Mutating an antibody Fv against a HicA family toxin

The target was a type II toxin-antitoxin system HicA family toxin from a Deltaproteobacteria bacterium.

Target sequence: MNYTGKHLTKAALKLGYMIKEGGKHILVFDPTTGRLISIFPRGKIKKKGTLAAILKQLGVTEAELKNLI

Starting design: VH: QVQLKESGPGLVQPSQTLSLTCTVSGFSLTDDHVNWVRQATGRGLEWMGGVLASGRTYYNSALKSRLTITRDTSKSQVFLKMHSLQSEDTATYYCAREEVGDEDTYYALDAWGQGTTVTVSS VL: DIQMTQSPASLSASLGETVTIECRASEDIYKFLAWYQQKPGKSPQLLIYNADTLETGVPSRFSGSGSGTQYSLKINSLQSEDVASYFCQHSFPKQQTFGGGTKLELK

Folding the sequences together gives this model.
């Protein structure tokens, strides 16, 4: 499964995170503290390790991600 | 077209539990967030809590100990249950949608129900 | 929790005047701020989100501005249908807080 920053943004928004666009990257902020918790590109997430780190930062499994998008 | 409608008892007694239903149409509960907001006479708006498109729930810390929000996505309904009512809980109760956008981040209540008035008798 | 202080609590103005309502947050809210209008006997309605973006259908005489902890709602050329209460809201999902409101009346 190939995920993009748009997929991750939709999931993050459904999970209640705050999103800001920073040029070519998406910035994700914790809804309670306002702290930056994840950064990813708008385009395709190419590396499995990068995807795994983003999912951990969002607090979801890949299965949960699929249900949100 | 997006619509939300609150329903429940108009009069309750102190120490009882409030149960309200928000019935929605024009959007799916798995796509957008629904929040509860109340407004007492002579006071402003108070956010109570919400259920997110993901199913996560968030509560106003002042109400968290006695408030539960749930949903039935197949019936397009969101429920509010609040225990230990007191006279200070007399208010108009609204449910409101928070639309989940595609790329822009906004957490705003873009559609509101008409509200239901709940009076807690003394 | 983030506190929202809205001022003034009440405001009287004449048709055609420009009015400004202020909202201050106890800490930076990064423009996650909305404004609502509530006409007498009605539900609130969204005017502005993300501090300065007008909701669809809102007249251009309404505008929002601000950043950090200081935000404003401005109504140019006041109309009679603008008689309402106005509320700001910090819109973080876990800590949403409304300002105390501003009741706008005509002179």
């Amino acid at each position: 499964m190939n995920y993009t920053g748009k997929h991750l943004t939709k999931a993050a928004l459904k999970l209640g995170y705050m999103i800001k666009e920073g040029g070519k990257h998406i910035l994700v902020f914790d809804p309670t503290t306002g702290r930056l918790i994840s950064i990813f590109p708008r385009g395709k997430i190419k590396k499995k390790g990068t995807l795994a780190a983003i999912l951990k930062q969002l607090g979801v499994t890949e299965a949960e991600l699929k249900n949100l998008i | 077209q997006v619509q939300l409608k609150e329903s429940g008892p108009g009069l309750v007694q102190p120490s009882q539990t409030l149960s309200l239903t928000c019935t929605v149409s024009g959007f799916s509960l798995t796509d957008d967030h629904v929040n509860w907001v109340r407004q007492a006479t002579g006071r402003g708006l108070e956010w109570m809590g919400g259920v997110l498109a993901s199913g996560r729930t968030y509560y106003n810390s002042a109400l968290k100990s006695r408030l539960t929000i749930t949903r039935d996505t197949s019936k397009s309904q969101v429920f509010l249950k609040m225990h230990s009512l007191q006279s200070e809980d007399t208010a108009t109760y609204y449910c409101a949608r928070e639309e989940v956008g595609d790329e822009d981040t906004y957490y705003a209540l873009d559609a509101w129900g008409q509200g239901t008035t709940v009076t807690v008798s003394s | 929790d983030i506190q929202m202080t809205q001022s003034p609590a009440s405001l009287s103005a004449s048709l055609g005047e420009t009015v400004t309502i202020e909202c201050r947050a106890s800490e930076d809210i990064y423009k996650f701020l909305a404004w609502y209008q509530q006409k007498p006997g009605k539900s609130p309605q969204l005017l502005i989100y993300n501090a300065d973006t007008l909701e669809t259908g809102v007249p251009s005489r309404f505008s929002g501005s601000g950043s950090g902890t200081q935000y404003s709602l401005k109504i140019n050329s006041l109309q009679s249908e603008d008689v309402a209460s106005y509320f700001c809201q910090h819109s973080f999902p876990k800590q949403q807080t409304f300002g105390g409101g501003t009741k706008l009346e005509l002179k």

H: and L: mark the binder's heavy and light chains, each numbered sequentially rather than by an antibody scheme; target residues have no prefix. All structures and binding effects here came from computation, not experiment.

The starting design gathered its heavy-chain loops around the target's helical Leu13, Lys14 and Leu15. H:Asp31 formed a salt bridge with Lys14, and H:Thr30 and H:Ser54 hydrogen-bonded to that residue. CDR-H3 and the light chain shared the strand residue Met18, while L:Lys94 reached the Pro31–Thr32 loop. Each trial was made on the best design so far, called the reference.

1. H:valine 100 to methionine was paired with H:tyrosine 107 to phenylalanine. The valine had packed on Leu13 and the tyrosine on Met18. When binding was assessed, the variant was predicted to bind far less strongly than the reference. It could not be placed reliably on the target, so the longer side chain and the missing hydroxyl both remained suspects.

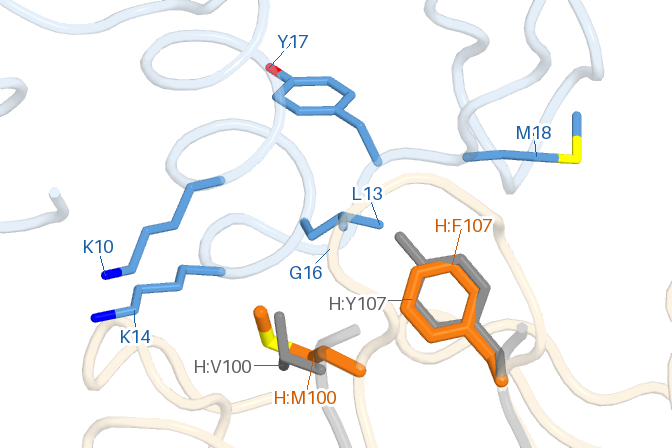
H:valine 100 to methionine and H:tyrosine 107 to phenylalanine near Leu13 and Met18, with old side chains gray, new ones orange and target residues blue. Each close-up shows one of several predicted models, with close polar atoms joined by dashes; the text goes by what most predictions agree on, which may be fewer bonds.

2. H:leucine 52 to isoleucine came with H:threonine 105 to lysine. The leucine had grazed Lys14, Leu15 and Gly16; the threonine had rested on Leu13 and Ile19. Carrying both, the binder formed a much weaker predicted interaction than the reference. Its position was uncertain. A long, charged lysine may have suited those greasy neighbours poorly, though the isoleucine could also have contributed.

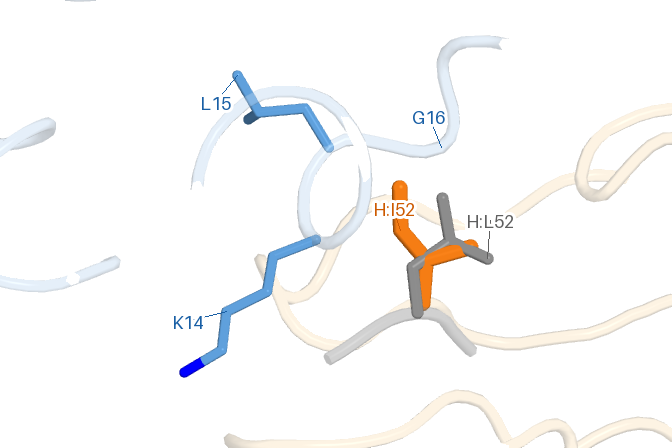
H:leucine 52 to isoleucine beside Lys14, Leu15 and Gly16.

3. H:glycine 101 to glutamate changed a CDR-H3 residue that had only brushed Leu13. Introduced into the reference, it produced a predicted loss in binding. No dependable arrangement emerged. Glycine permits backbone angles that other residues resist, and the loop may have needed that freedom.

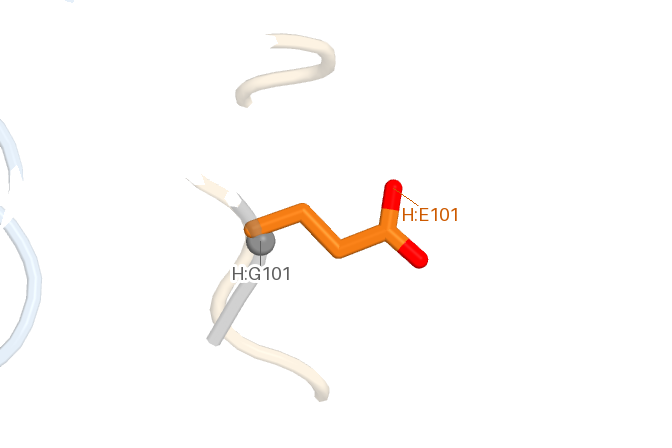
H:glycine 101 to glutamate, with no target residue close enough to be drawn.

4. H:arginine 56 to isoleucine was combined with H:tyrosine 58 to arginine. The original arginine had packed on Leu15, which the tyrosine touched lightly. This variant was expected to bind less strongly than the reference. H:Ile56 hardly reached Leu15 and H:Arg58 found no lasting partner, suggesting that the pair left this leucine less well covered.

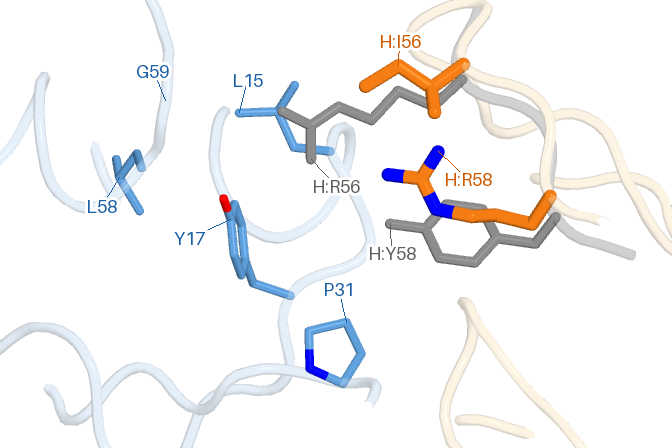
H:arginine 56 to isoleucine and H:tyrosine 58 to arginine near Leu15, Leu58 and Gly59.

5. H:threonine 105 to serine accompanied L:phenylalanine 92 to aspartate. The threonine had contacted Leu13 and Ile19, and the phenylalanine, in CDR-L3, Met18. With these mutations, the modelled interaction was far stronger than that of the reference, and both were carried forward. H:Ser105 merely skimmed Leu13, while L:Asp92 lay against Pro31 and Thr32, hydrogen-bonding to the threonine's backbone and side chain. H:Tyr107 and L:Tyr30 gained hydrogen bonds to the target backbone, although H:His33 lost one. Anchoring the Thr32 loop plausibly helped, but neither mutation was tested alone.

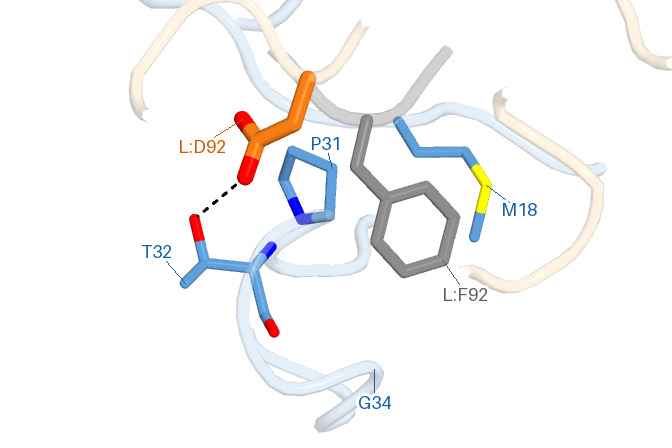
L:phenylalanine 92 to aspartate among Met18, Pro31 and Thr32.

6. H:alanine 53 to isoleucine was tried with H:aspartate 104 to phenylalanine. The alanine had sat against Lys14, and the aspartate at the edge of Leu13. Together they produced a large predicted loss in binding. The complex was poorly defined; either bulky replacement might have crowded the helix.

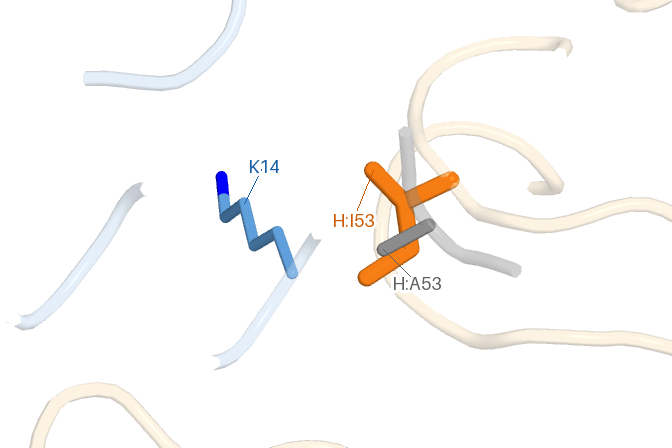
H:alanine 53 to isoleucine next to Lys14.

7. H:alanine 53 to glutamate altered that same Lys14 contact on its own. The variant was predicted to bind much less strongly than the reference, again without a trustworthy placement. An acid beside a lysine looks attractive, but this position probably had room for little more than a methyl group.

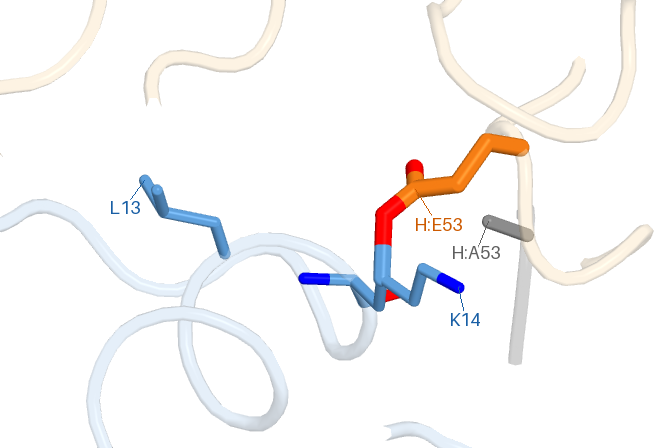
H:alanine 53 to glutamate near Leu13 and Lys14.

8. H:serine 105 to valine replaced a residue in slight contact with Leu13. Carrying the valine, the binder formed a weaker computed interaction than the reference. H:Val105 packed on Met18 and Ile19, so added hydrophobic contact was not enough. Its branched side chain may have shifted how CDR-H3 sat.

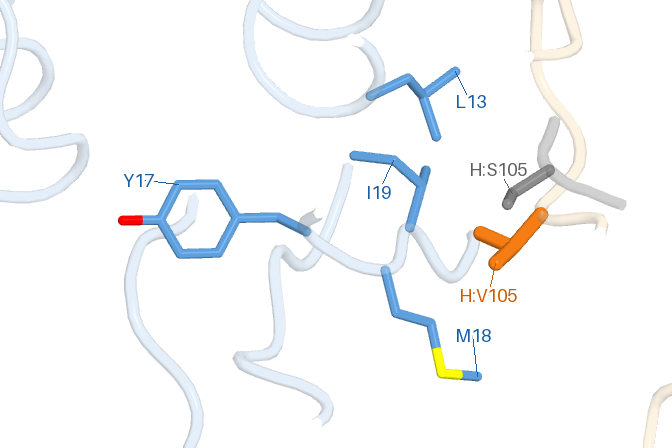
H:serine 105 to valine among Leu13, Met18 and Ile19.

9. H:serine 105 to aspartate revisited this position at the margin of Leu13. In the reference, the mutation caused a large predicted drop in binding. H:Asp105 lay on Met18, where shielding a charge from water was probably costly. With the valine result, this suggested a preference for a small, neutral, polar residue.

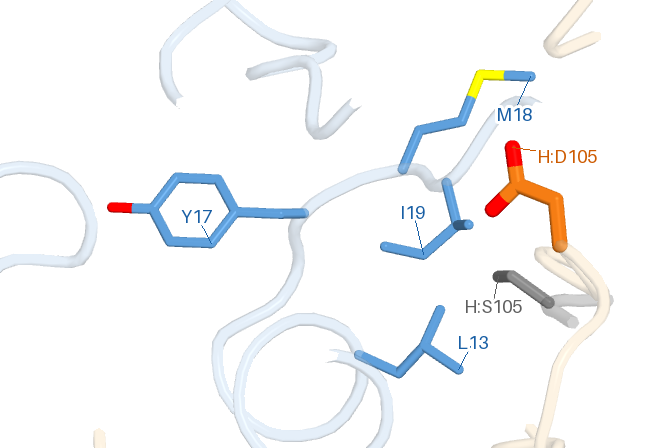
H:serine 105 to aspartate among Leu13, Met18 and Ile19.

10. L:phenylalanine 32 to leucine changed a CDR-L1 residue that had packed on Met18 and Pro31. The variant was predicted to bind more strongly than the reference and took its place. L:Leu32 kept both contacts, and L:Tyr30 now packed on Pro31, though it left Thr33 and the hydrogen bond from H:Tyr107 to Met18 disappeared. Leucine perhaps fitted this nonpolar patch more comfortably than a rigid ring.

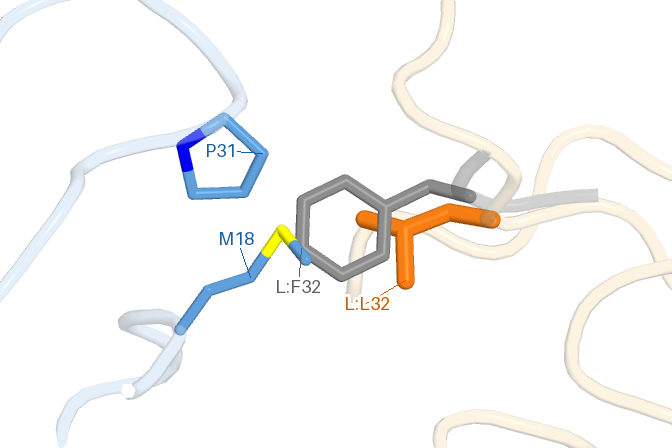
L:phenylalanine 32 to leucine against Met18 and Pro31.

11. L:tyrosine 30 to histidine was joined by L:leucine 32 to isoleucine. The tyrosine had spanned Phe29, Pro31 and Gly34, and the leucine Met18 and Pro31. With this pair, the predicted interaction was weaker than that of the reference. L:Ile32 retained its partners, but L:His30 kept only Gly34. The smaller ring's reduced coverage was a likely cause, though not an isolated one.

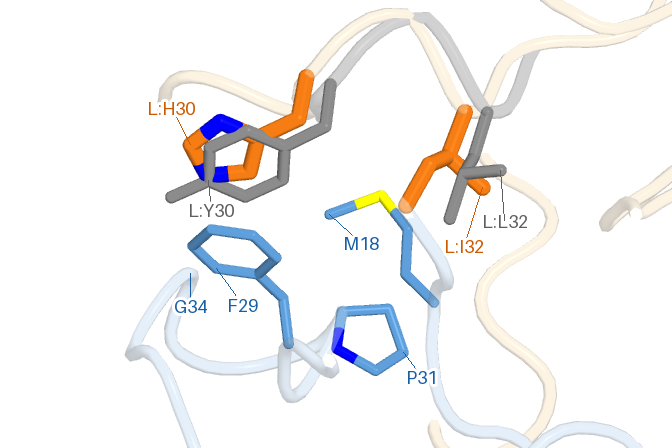
L:tyrosine 30 to histidine and L:leucine 32 to isoleucine near Met18, Phe29, Pro31 and Gly34.

12. H:glutamate 98 to threonine came with H:aspartate 104 to threonine. The glutamate had no consistent target contact, and the aspartate just touched Leu13. Introduced into the reference, they produced a predicted gain in binding, and both were kept. Neither threonine added a contact, although L:Gln95 now packed on Thr32. The contacts explained little; removing two charges may have helped CDR-H3 settle.

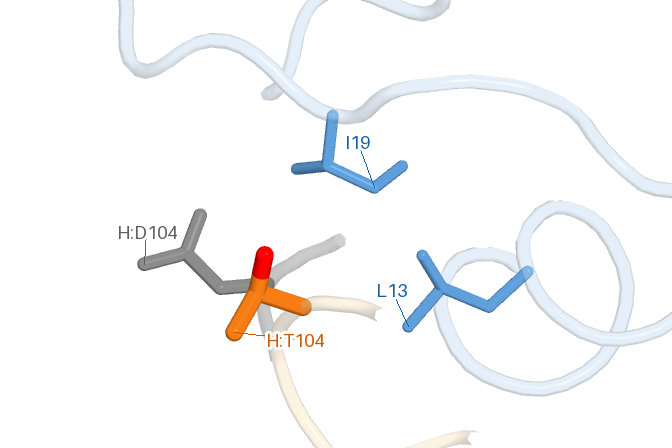
H:aspartate 104 to threonine near Leu13 and Ile19.

13. H:threonine 104 to serine removed a methyl group from a residue grazing Leu13. The variant was expected to bind about as strongly as the reference, which was retained. The serine grazed Leu13 too, so the methyl apparently mattered little.

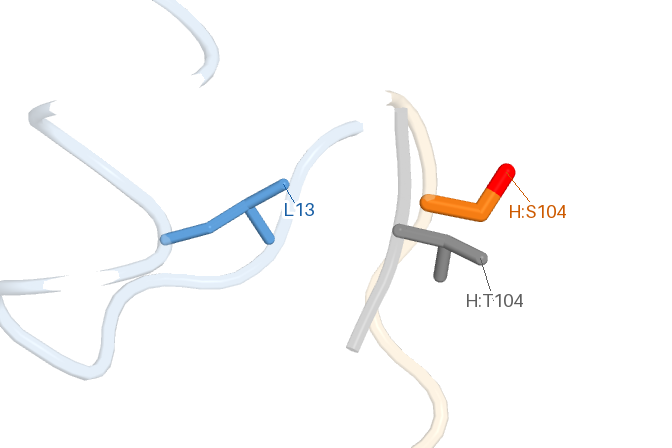
H:threonine 104 to serine beside Leu13.

14. H:threonine 30 to glutamate was paired with H:alanine 53 to valine. The threonine's backbone had hydrogen-bonded to Lys14, on which the alanine packed. Carrying both, the binder formed a far weaker modelled interaction than the reference. H:Val53 still met Lys14, but H:Glu30 scarcely did, and H:Ser54 lost its hydrogen bonds to Lys14 and its packing on Leu15. New CDR-H3 contacts did not compensate. Valine may have wedged CDR-H2 away, consistent with the other enlargements at position 53, though the glutamate's share was unknown.

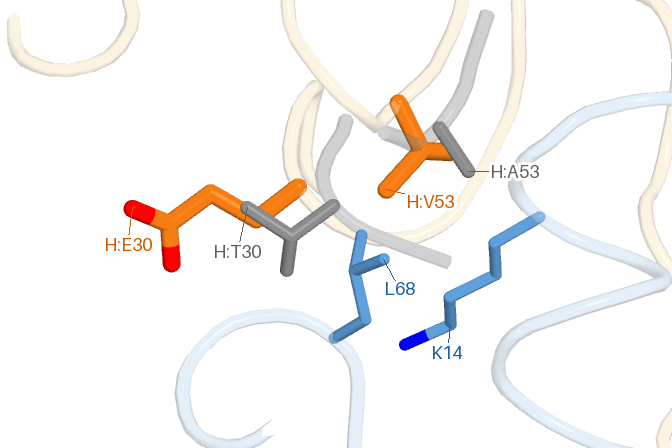
H:alanine 53 to valine and H:threonine 30 to glutamate near Lys14 and Leu68.

15. H:aspartate 31 to tyrosine accompanied H:tyrosine 107 to asparagine. The aspartate had salt-bridged Lys14; the tyrosine had packed on Met18 and hydrogen-bonded to the Tyr17 backbone. The pair produced essentially no net change in predicted binding, and the reference stayed. H:Tyr31 only brushed Lys14, and H:Asn107 made no stable contact. The contacts did not explain this tolerance: either the lost interactions were dispensable or something offset them.

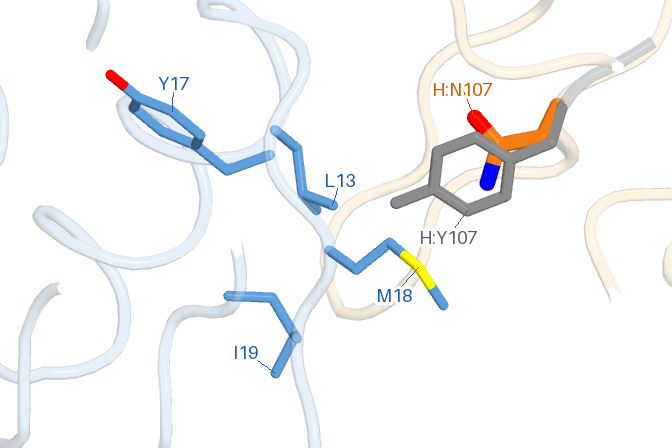
H:tyrosine 107 to asparagine near Leu13, Tyr17 and Met18.

16. H:tyrosine 107 to tryptophan was combined with L:tyrosine 30 to lysine. The first tyrosine had engaged Tyr17 and Met18, the second Phe29, Pro31 and Gly34. This variant was predicted to bind less strongly than the reference. H:Trp107 packed on Tyr17, Met18 and Pro31 without the hydrogen bond, while L:Lys30 barely reached Gly34. As in trial 11, losing the light-chain tyrosine's broad face may have been responsible.

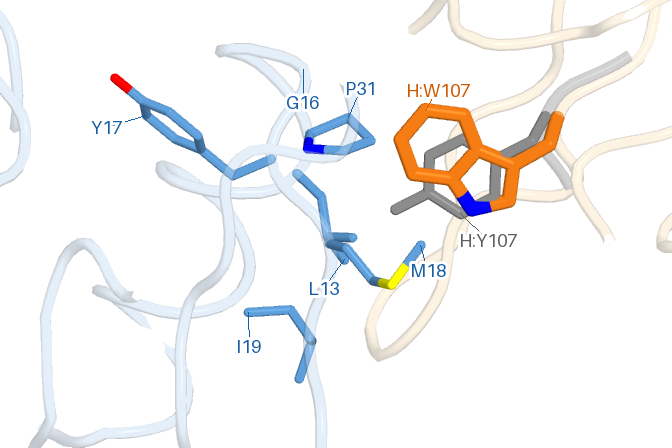
H:tyrosine 107 to tryptophan near Tyr17, Met18 and Pro31.

17. H:threonine 30 to proline came with L:leucine 32 to histidine. The threonine had made a backbone hydrogen bond to Lys14, and the leucine had covered Met18 and Pro31. With both, the computed interaction was much weaker than that of the reference. The new residues preserved those contacts, but L:Tyr30 came off Phe29 and Pro31, and H:Asp102 lost a salt bridge to Lys10. A polar histidine may have disturbed the nonpolar patch, or proline may have strained CDR-H1.

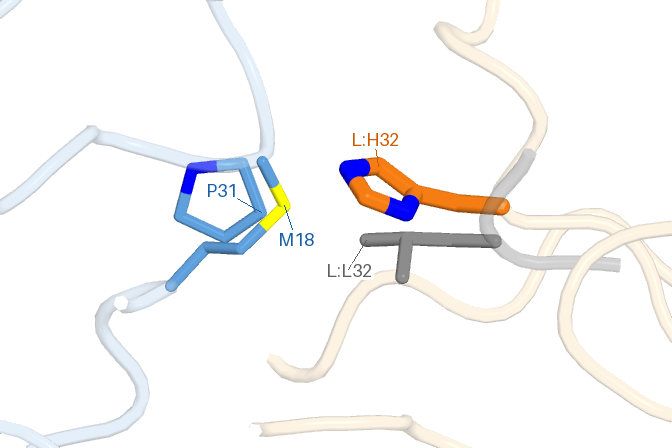
L:leucine 32 to histidine against Met18 and Pro31.

The best design was the one from trial 12, carrying H:Thr98, H:Thr104, H:Ser105, L:Leu32 and L:Asp92. It was predicted to bind far more strongly than the starting design, with a confidently modelled interface.

Final design: VH: QVQLKESGPGLVQPSQTLSLTCTVSGFSLTDDHVNWVRQATGRGLEWMGGVLASGRTYYNSALKSRLTITRDTSKSQVFLKMHSLQSEDTATYYCARTEVGDETSYYALDAWGQGTTVTVSS VL: DIQMTQSPASLSASLGETVTIECRASEDIYKLLAWYQQKPGKSPQLLIYNADTLETGVPSRFSGSGSGTQYSLKINSLQSEDVASYFCQHSDPKQQTFGGGTKLELK

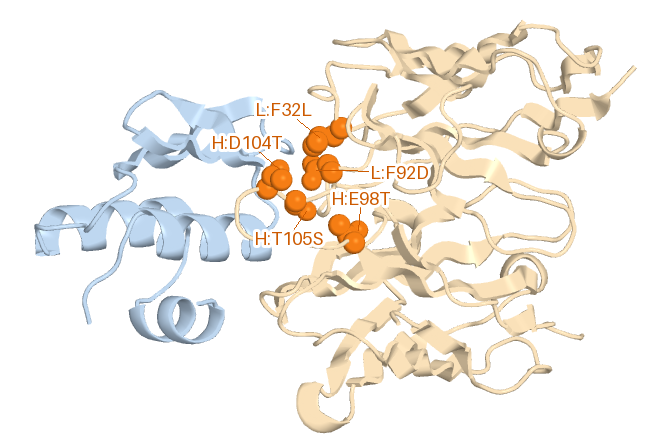
The whole final complex, with the target pale blue, the binder pale orange and side chains that differ from the start as orange spheres.

The predictions favored a binder that held two neighbouring surfaces. On the helix, Lys14 was met by a small H:Ala53 and hydrogen bonds from H:Thr30 and H:Ser54, with H:Val100 covering Leu13, and H:Leu52 and H:Arg56 covering Leu15. Across the strands and loop, the favored combination was aliphatic L:Leu32 on Met18 and Pro31, aromatic L:Tyr30 over Phe29 and Pro31, and L:Asp92 accepting hydrogen bonds from Thr32. CDR-H3 did best with glycine at 101 and small, neutral, polar residues at 104 and 105, while H:Asp31 and H:Tyr107 could be replaced together at little predicted cost. The predictions argued against enlarging H:Ala53, putting charge or a branched hydrophobe at H:105 and, less certainly because those mutations came in pairs, giving up L:Tyr30 or making L:32 polar.